# Shaping a minibinder against a cupin domain-containing protein

The target is a cupin domain-containing protein from the Terrabacteria group.

Target sequence: MKSVQIIPGLAVDEEMFNAAVTGLAEHLPDEHLTWDRFTSESNWTLIPDLDGVGYKAELLLRREAECTAKINLWLGPDLRDGAAPKPHNHPWEFTAFILLGGYTEQRYEVVDGQVTSTTQVHQAGGQNHLPLTTFHEVTAIAEPGRTLTLMVCGAGRKGEWGYIDPESGEFEANQPDPGFRARLVAINPRLR

Starting minibinder sequence: MTKEEKIAEVVRRLAKEKGKKAATEEFLDEAFAQAEAESGEEPSIFLSDYEKNLSIIKKVLAE

The two are predicted to dock like this:
Amino acid sequence: MKSVQIIPGLAVDEEMFNAAVTGLAEHLPDEHLTWDRFTSESNWTLIPDLDGVGYKAELLLRREAECTAKINLWLGPDLRDGAAPKPHNHPWEFTAFILLGGYTEQRYEVVDGQVTSTTQVHQAGGQNHLPLTTFHEVTAIAEPGRTLTLMVCGAGRKGEWGYIDPESGEFEANQPDPGFRARLVAINPRLR
Amino acid sequence: MTKEEKIAEVVRRLAKEKGKKAATEEFLDEAFAQAEAESGEEPSIFLSDYEKNLSIIKKVLAE
């Protein structure tokens, strides 16, 4: 049995590695992932929420002008305001391929000043394509610590990204957060 | 403009605005936040490349 700690309190195993390799062979075949790369602490970054709690660990595979790709290991939801919905968008389209586990997503569309929303559940073997005009929030993780996704982002376009009010549809551009570096360093020992 | 060049441009602007300084923790907090906001990337993608981004910031301050 091979289970390797990648960050204090978080481990990966052979099932997760095999799912990642299988997903890469299907969706990003030019990208090679070794067991050593997958199990090395130096290749993973734990991402903090506003309270400094790590909700997702990321392994960067590719960061190029036309393509960014990473593996995400989900520990908890991606809530940008723990008390109320705060949907966000992105400056590029992406497709998330669900390799293991799954997650629940609330999607929001704004058309002629009207907000509509739907709940979507994504499971292993499926995919989630998010266009530039869609706002969303990841509200639940099916198997925290075992939900694994491959995220592939397009070239994107210049422009603001940010948040909407889910009732009014009013947009708020993302603002600099001077606290994020300290929270990041606090939960990633290798960055200290 | 590459992502590296964009980060460097943000850092040069902030360093000039504040009087060019050594990489104090306060300056790093501000530089990271501003570079992330202007990167055109999701915060999580920007944060995953933390060590590279930090290296760029320190290199610019040493100019």

Every structure and binding outcome here comes from computation, with nothing measured by experiment.

## Trial 1

What does p.Leu47Arg do in the binder's third helix? Predicted affinity is essentially unchanged, so the starting design remains the running best. Leucine rests against the target's Ile47 and Phe180, whereas arginine leans on target Leu184. The carbon stem of arginine may replace enough greasy contact to make this an even trade.

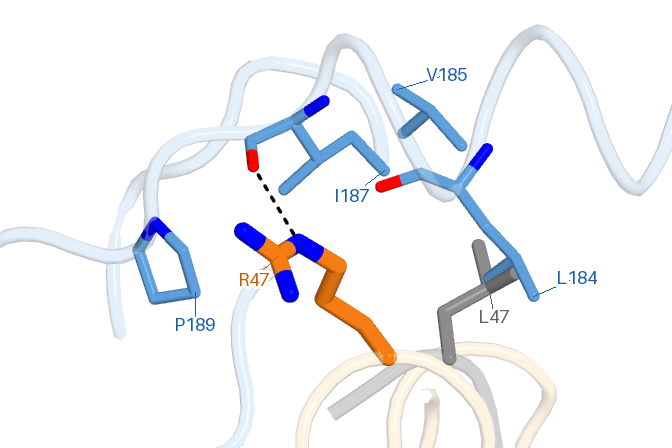
The p.Leu47Arg site near target Leu184 and Val185, with the old side chain gray, the new one orange and target residues blue. These views use one predicted model apiece and draw its polar contacts as dashes; only those that persist from model to model count as bonds in the text.

## Trial 2

How does the binder fare with p.Phe32Asp/p.Pro43Asn, in its second and third helices? Predicted affinity decreases sharply, and both are dropped. Phe32 lies against target Arg181 and Pro43 against target Trp161, but the variant has no reliable bound arrangement. Replacing two nonpolar rings with small polar groups probably sacrifices packing, though either substitution could be responsible.

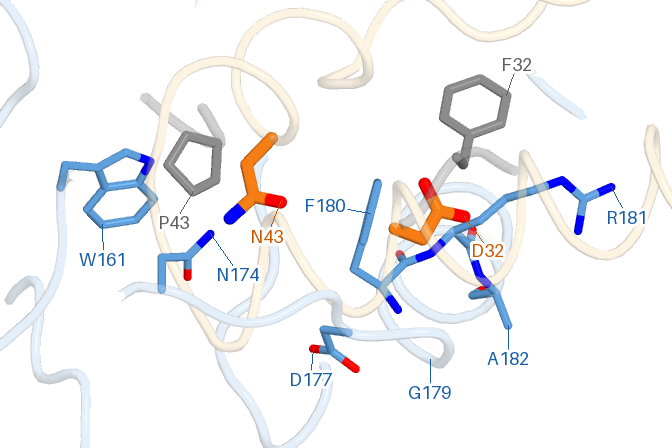
The p.Phe32Asp/p.Pro43Asn variant overlaid on the earlier pose, with target Trp161, Phe180 and Arg181.

## Trial 3

What follows from p.Ala33Tyr in the second helix? Predicted affinity is lower, and alanine stays. Its methyl group fits against Pro176 and Asp177 in a target loop. Tyrosine keeps only the Pro176 contact, and binder Ala37 loses its own hold on that proline. The bulky ring seems to prop the helix away from the loop.

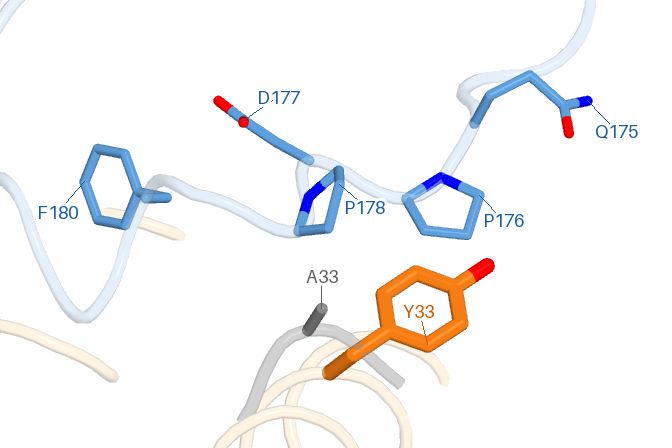
The p.Ala33Tyr site beside target Pro176 and Asp177.

## Trial 4

What happens when the second helix takes p.Leu28Glu/p.Phe32Lys? A large decrease in predicted affinity rules out the pair. Both original residues press against target Arg181, and the variant cannot be placed with confidence. Arginine offers a carbon stem and a flat face for packing, which charged replacements may cover poorly. Both Phe32 variants now fare badly, but neither tests that position alone.

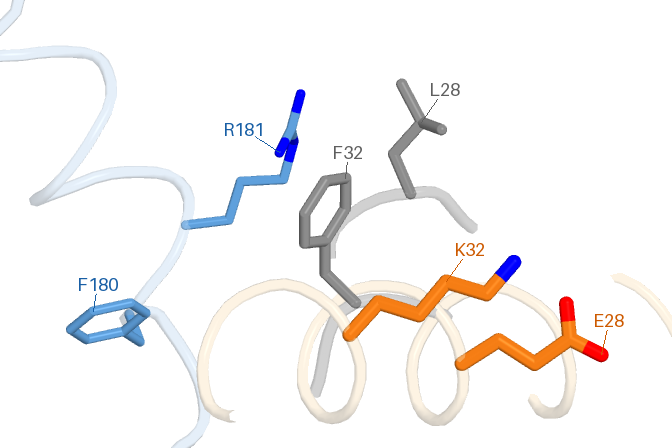
The p.Leu28Glu/p.Phe32Lys sites with target Phe180 and Arg181.

## Trial 5

Where does p.Asp49Trp, in the third helix, leave the design? Predicted affinity is far lower, so aspartate remains. Asp49 sits against target Leu60 and Arg63 and forms a salt bridge, a pairing of opposite charges, with the arginine. Tryptophan yields no dependable pose. It removes the charge and adds considerable bulk, and either could explain the loss.

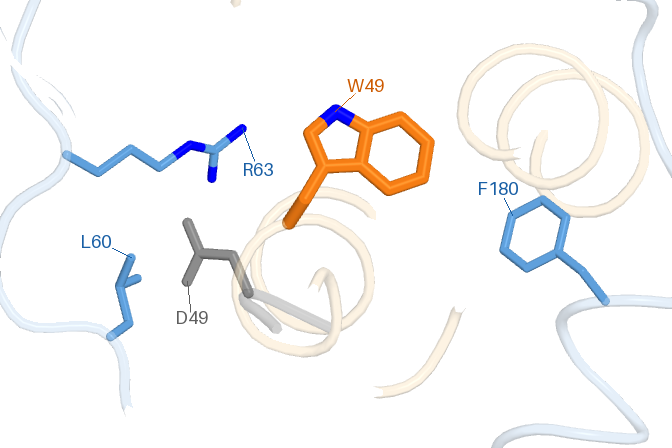
The p.Asp49Trp variant superimposed on the earlier pose, near target Leu60 and Arg63.

## Trial 6

What is the effect of p.Glu25Arg/p.Asp49Arg, in the second and third helices? Predicted affinity decreases steeply, and neither is kept. The original acids form salt bridges with target Arg181 and Arg63, respectively, while the variant finds no convincing placement. Two attractions plausibly become repulsions, although this trial cannot divide the cost between them.

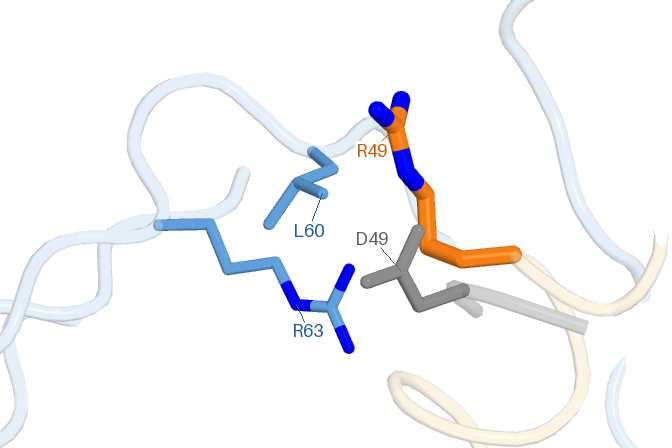
The p.Asp49Arg site with target Leu60 and Arg63.

## Trial 7

How does the third helix respond to p.Tyr50Glu? Predicted affinity decreases, leaving the starting design in place. Tyr50 hydrogen-bonds to target Arg181 and nestles against that residue, Leu184, Val185 and Leu191. Glutamate offers only a salt bridge to Arg181.

The pose also shifts. Binder Pro43 moves from target Trp161 to Phe180, binder Ile45 leaves target Lys70, and binder Ser48 loses its hydrogen bond to target Glu58. One charge pair apparently cannot replace a ring covering a broad, mostly hydrophobic patch.

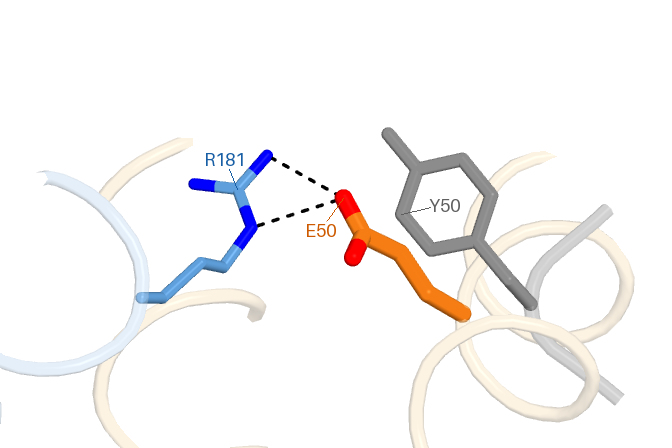
The p.Tyr50Glu site and target Arg181, with the old binder overlaid on the new pose.

## Trial 8

What comes of p.Gln34Thr/p.Leu47Val, in the second and third helices? Predicted affinity increases, and this variant becomes the running best. Position 34 only grazes target Pro176 with either residue. Position 47 keeps target Phe180 and exchanges target Ile47 for Leu184, while binder Ser48 gives up its hydrogen bond to target Glu58. Compact valine may suit this hydrophobic surface, but its contribution cannot be separated from threonine's.

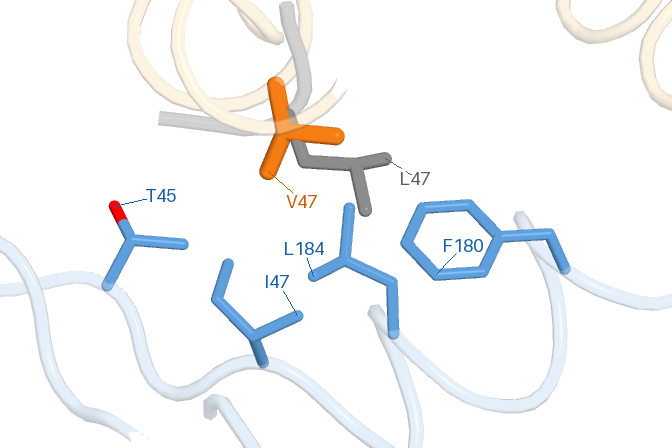
The p.Leu47Val site among target Thr45, Ile47, Phe180 and Leu184.

## Trial 9

What does p.Glu41Arg/p.Tyr50Arg bring to the loop after the second helix and to the third helix? Predicted affinity is much lower, and both are discarded. In the running best, Glu41 merely brushes target Pro91 and Trp92, while Tyr50 holds its broad patch around target Arg181. The variant has no trustworthy pose. Losing the ring and adding positive charge near Arg181 is a plausible cause, though Arg41 may contribute.

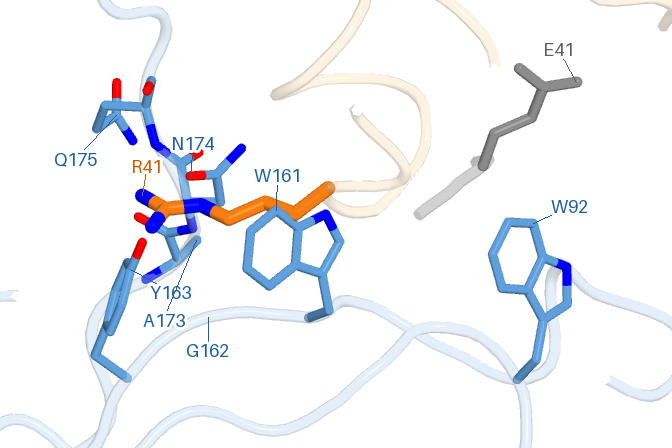
The p.Glu41Arg site overlaid on the earlier pose, with target Trp92 and Trp161.

## Trial 10

How does p.Glu42Thr play out in the same loop? Predicted affinity decreases, so glutamate is retained. Glu42 touches target Trp92 and hydrogen-bonds to target His90, whereas threonine keeps only the Trp92 contact. Binder Ile45 also parts from target Lys70 and Trp92, and binder Ser48 from target Leu60. The longer acidic side chain may help seat this whole stretch.

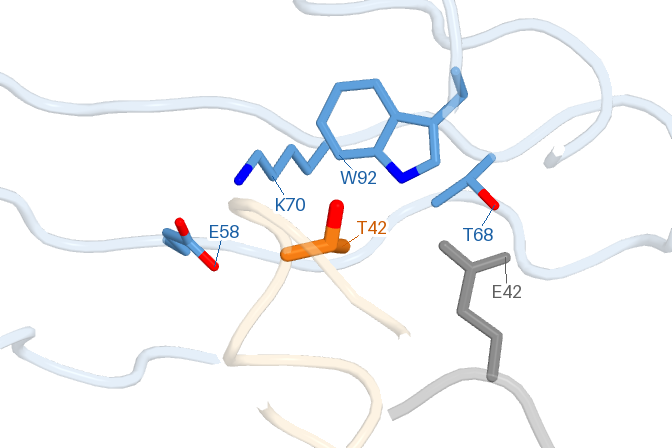
The p.Glu42Thr site near target Lys70 and Trp92, with the old binder laid over the new pose.

## Trial 11

What results from p.Ser44Met/p.Glu51Asp in the third helix? Predicted affinity is lower, and the running best stands. Ser44 hydrogen-bonds to Glu58 and Lys70 on the target's strands, while methionine instead lies against target Ile47. Asp51 preserves glutamate's salt bridge to target Arg190 but loses contact with target Leu191.

Elsewhere, binder Ile45 leaves target Lys70 and binder Lys3 meets target Arg63. Losing serine's bonds to two charged groups could be costly, but so could shortening the acid.

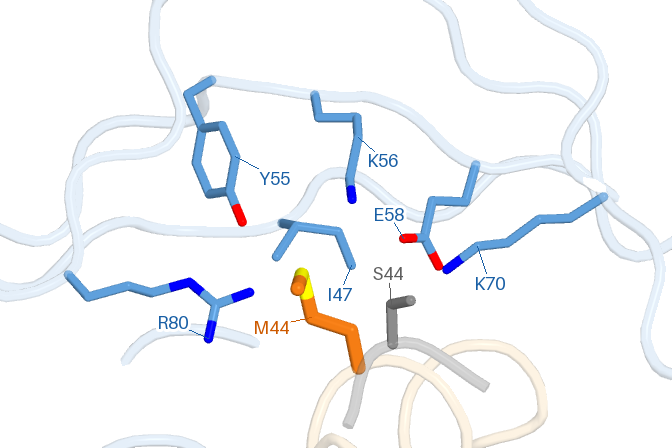
The p.Ser44Met site with target Ile47, Glu58 and Lys70.

## Trial 12

What does p.Gly40Leu do in the loop between the second and third helices? Predicted affinity is higher, making this the new running best. Glycine skims target Pro91 and Trp92, and leucine only lightly touches target Lys158. Binder Ile45 trades target Lys70 for Leu60, binder Glu42 loses its hydrogen bond to target His90, and binder Pro43 leaves target Trp161. These contacts do not readily explain the gain, though leucine may restrain a flexible loop.

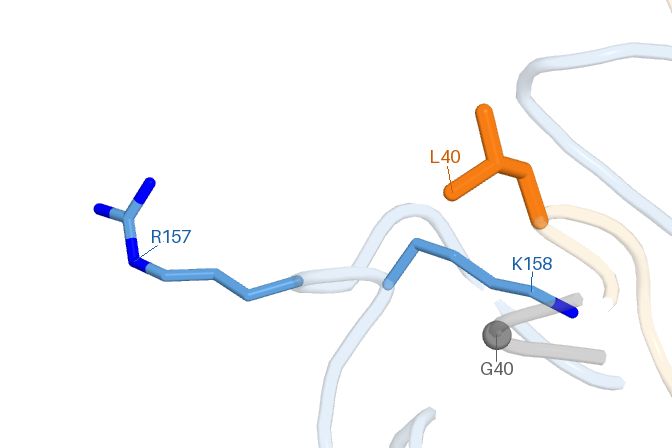
The p.Gly40Leu site beside target Arg157 and Lys158.

## Trial 13

How does the second helix fare with p.Ala33Trp? Predicted affinity decreases greatly, and alanine again stays. Its close fit against target Pro176 and Asp177 gives way to a complex that cannot be confidently modelled. Together with the tyrosine result, this suggests there is too little room here for a large ring.

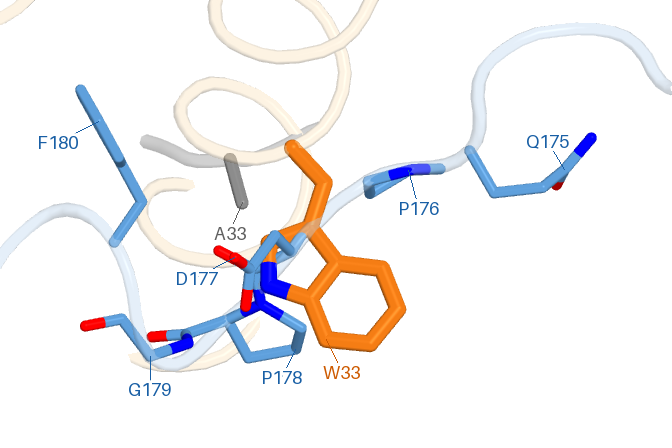
The p.Ala33Trp variant superimposed on the earlier pose, beside target Pro176, Asp177 and Pro178.

## Trial 14

What happens one helical turn along, with p.Ala37Ser? Predicted affinity holds about level, and the substitution is not carried forward. Both residues sit against target Pro176, and binder Glu42 picks up a contact with target Cys153. Serine is probably small enough to preserve the fit, while its hydroxyl brings no evident benefit.

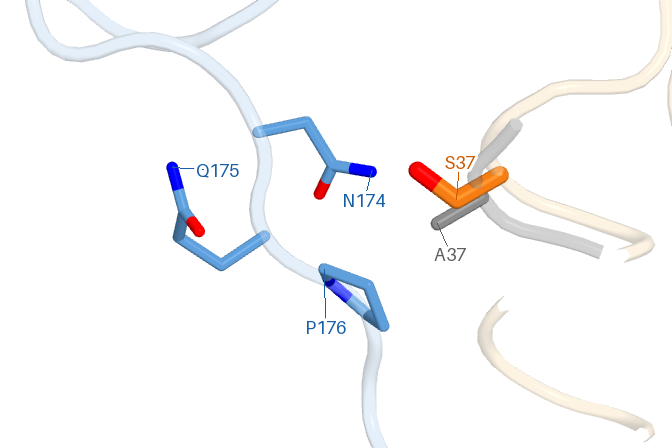
The p.Ala37Ser site with target Asn174, Gln175 and Pro176.

## Trial 15

What does p.Glu36Phe mean for the second helix? Predicted affinity increases, and phenylalanine joins the running best. Glutamate has no consistent partner on the target, whereas the new ring settles against target Phe180. Burying aromatic surface likely accounts for the gain, which comes even though binder Lys3 now lies near the similarly charged target Arg63.

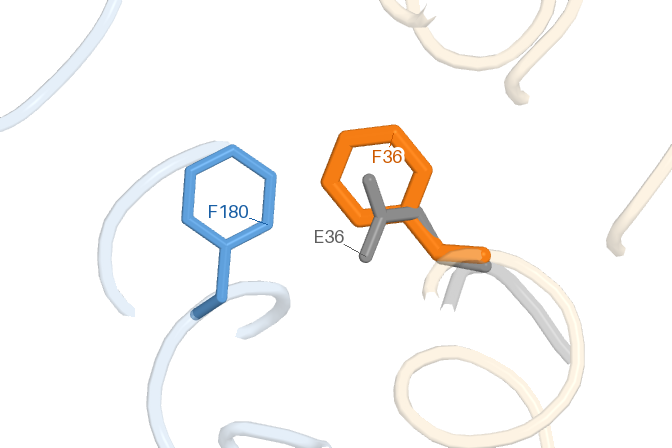
The p.Glu36Phe site and target Phe180.

## Trial 16

What follows from p.Ala33Leu/p.Ile45Trp, in the second and third helices? Predicted affinity is far lower, so neither is adopted. Ala33 fits against target Pro176 and Asp177, and Ile45 against target Leu60, Arg63 and Thr68. With both enlarged, no credible pose emerges. Crowding would agree with the other position 33 variants, but the share due to Trp45 is unknown.

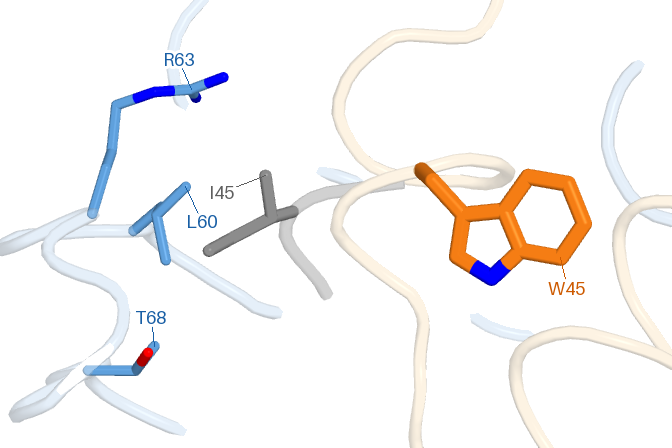
The p.Ile45Trp site overlaid on the earlier pose, with target Leu60, Arg63 and Thr68.

## Trial 17

What happens when p.Leu40Gly restores the original loop residue? Predicted affinity decreases, and leucine is kept. In the running best, Leu40 now rests against target Lys158, while glycine makes no lasting contact. The two directions of this swap agree, suggesting that leucine helps by covering the lysine's carbon stem, steadying the loop, or both.

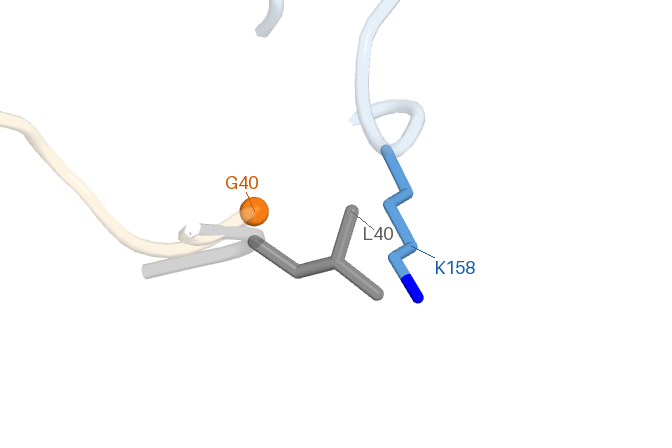
The p.Leu40Gly site near target Lys158.

## Trial 18

What does p.Glu25Arg do by itself in the second helix? Predicted affinity decreases sharply, so glutamate remains. Its salt bridge with target Arg181 is replaced by a glancing contact between two arginines, which probably repel each other. This substitution alone might therefore account for the loss in trial 6.

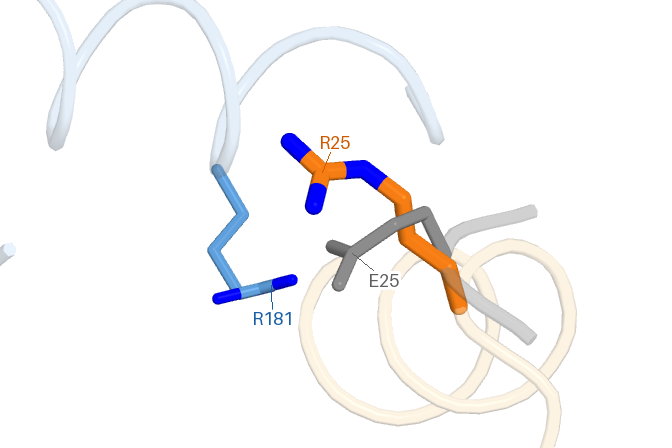
The p.Glu25Arg site with target Arg181.

## The resulting design

The overall best comes from trial 15 and carries p.Gln34Thr/p.Glu36Phe/p.Gly40Leu/p.Leu47Val. Its predicted affinity is far higher than that of the starting design, and its interface is modelled with confidence.

Final sequence: MTKEEKIAEVVRRLAKEKGKKAATEEFLDEAFATAFAESLEEPSIFVSDYEKNLSIIKKVLAE

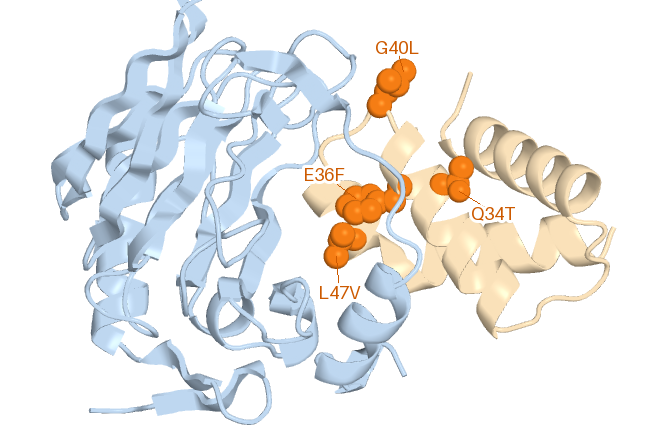
The whole final complex, with the target pale blue, the binder pale orange and side chains that differ from the start as orange spheres.

## What this target wants from a binder

The predictions favor acids facing the target's arginines: binder Glu25 and Asp29 at Arg181, and binder Asp49 at Arg63. Glu25 has the most direct support, while Asp29 is never varied. They also favor binder Glu42, which ends up paired with target Lys70. Binder Ser44 supplies a small hydrogen-bonding group for target Glu58 and Lys70, though it is never tested alone.

Around the target helix bearing Phe180 and Arg181, the predictions favor aromatic and hydrophobic coverage. Binder Phe32 and Phe36 meet Phe180, and binder Tyr50 combines a hydrogen bond to Arg181 with packing against Val185 and Leu191. Binder Val47 covers target Thr45, Phe180 and Leu184, although position 47 appears fairly tolerant. Elsewhere, medium-sized nonpolar side chains suit the modelled interface, with binder Leu40 at target Lys158 and binder Ile45 at target Leu60, Arg63 and Thr68.

Against the target's Pro176 loop, small residues are favored, with alanine at binder position 33 and alanine or serine at 37. The computed results argue against bulk at 33, positive charge at 25, replacing the acids at 42 and 49, and exchanging the rings at 32 and 50 for charged side chains.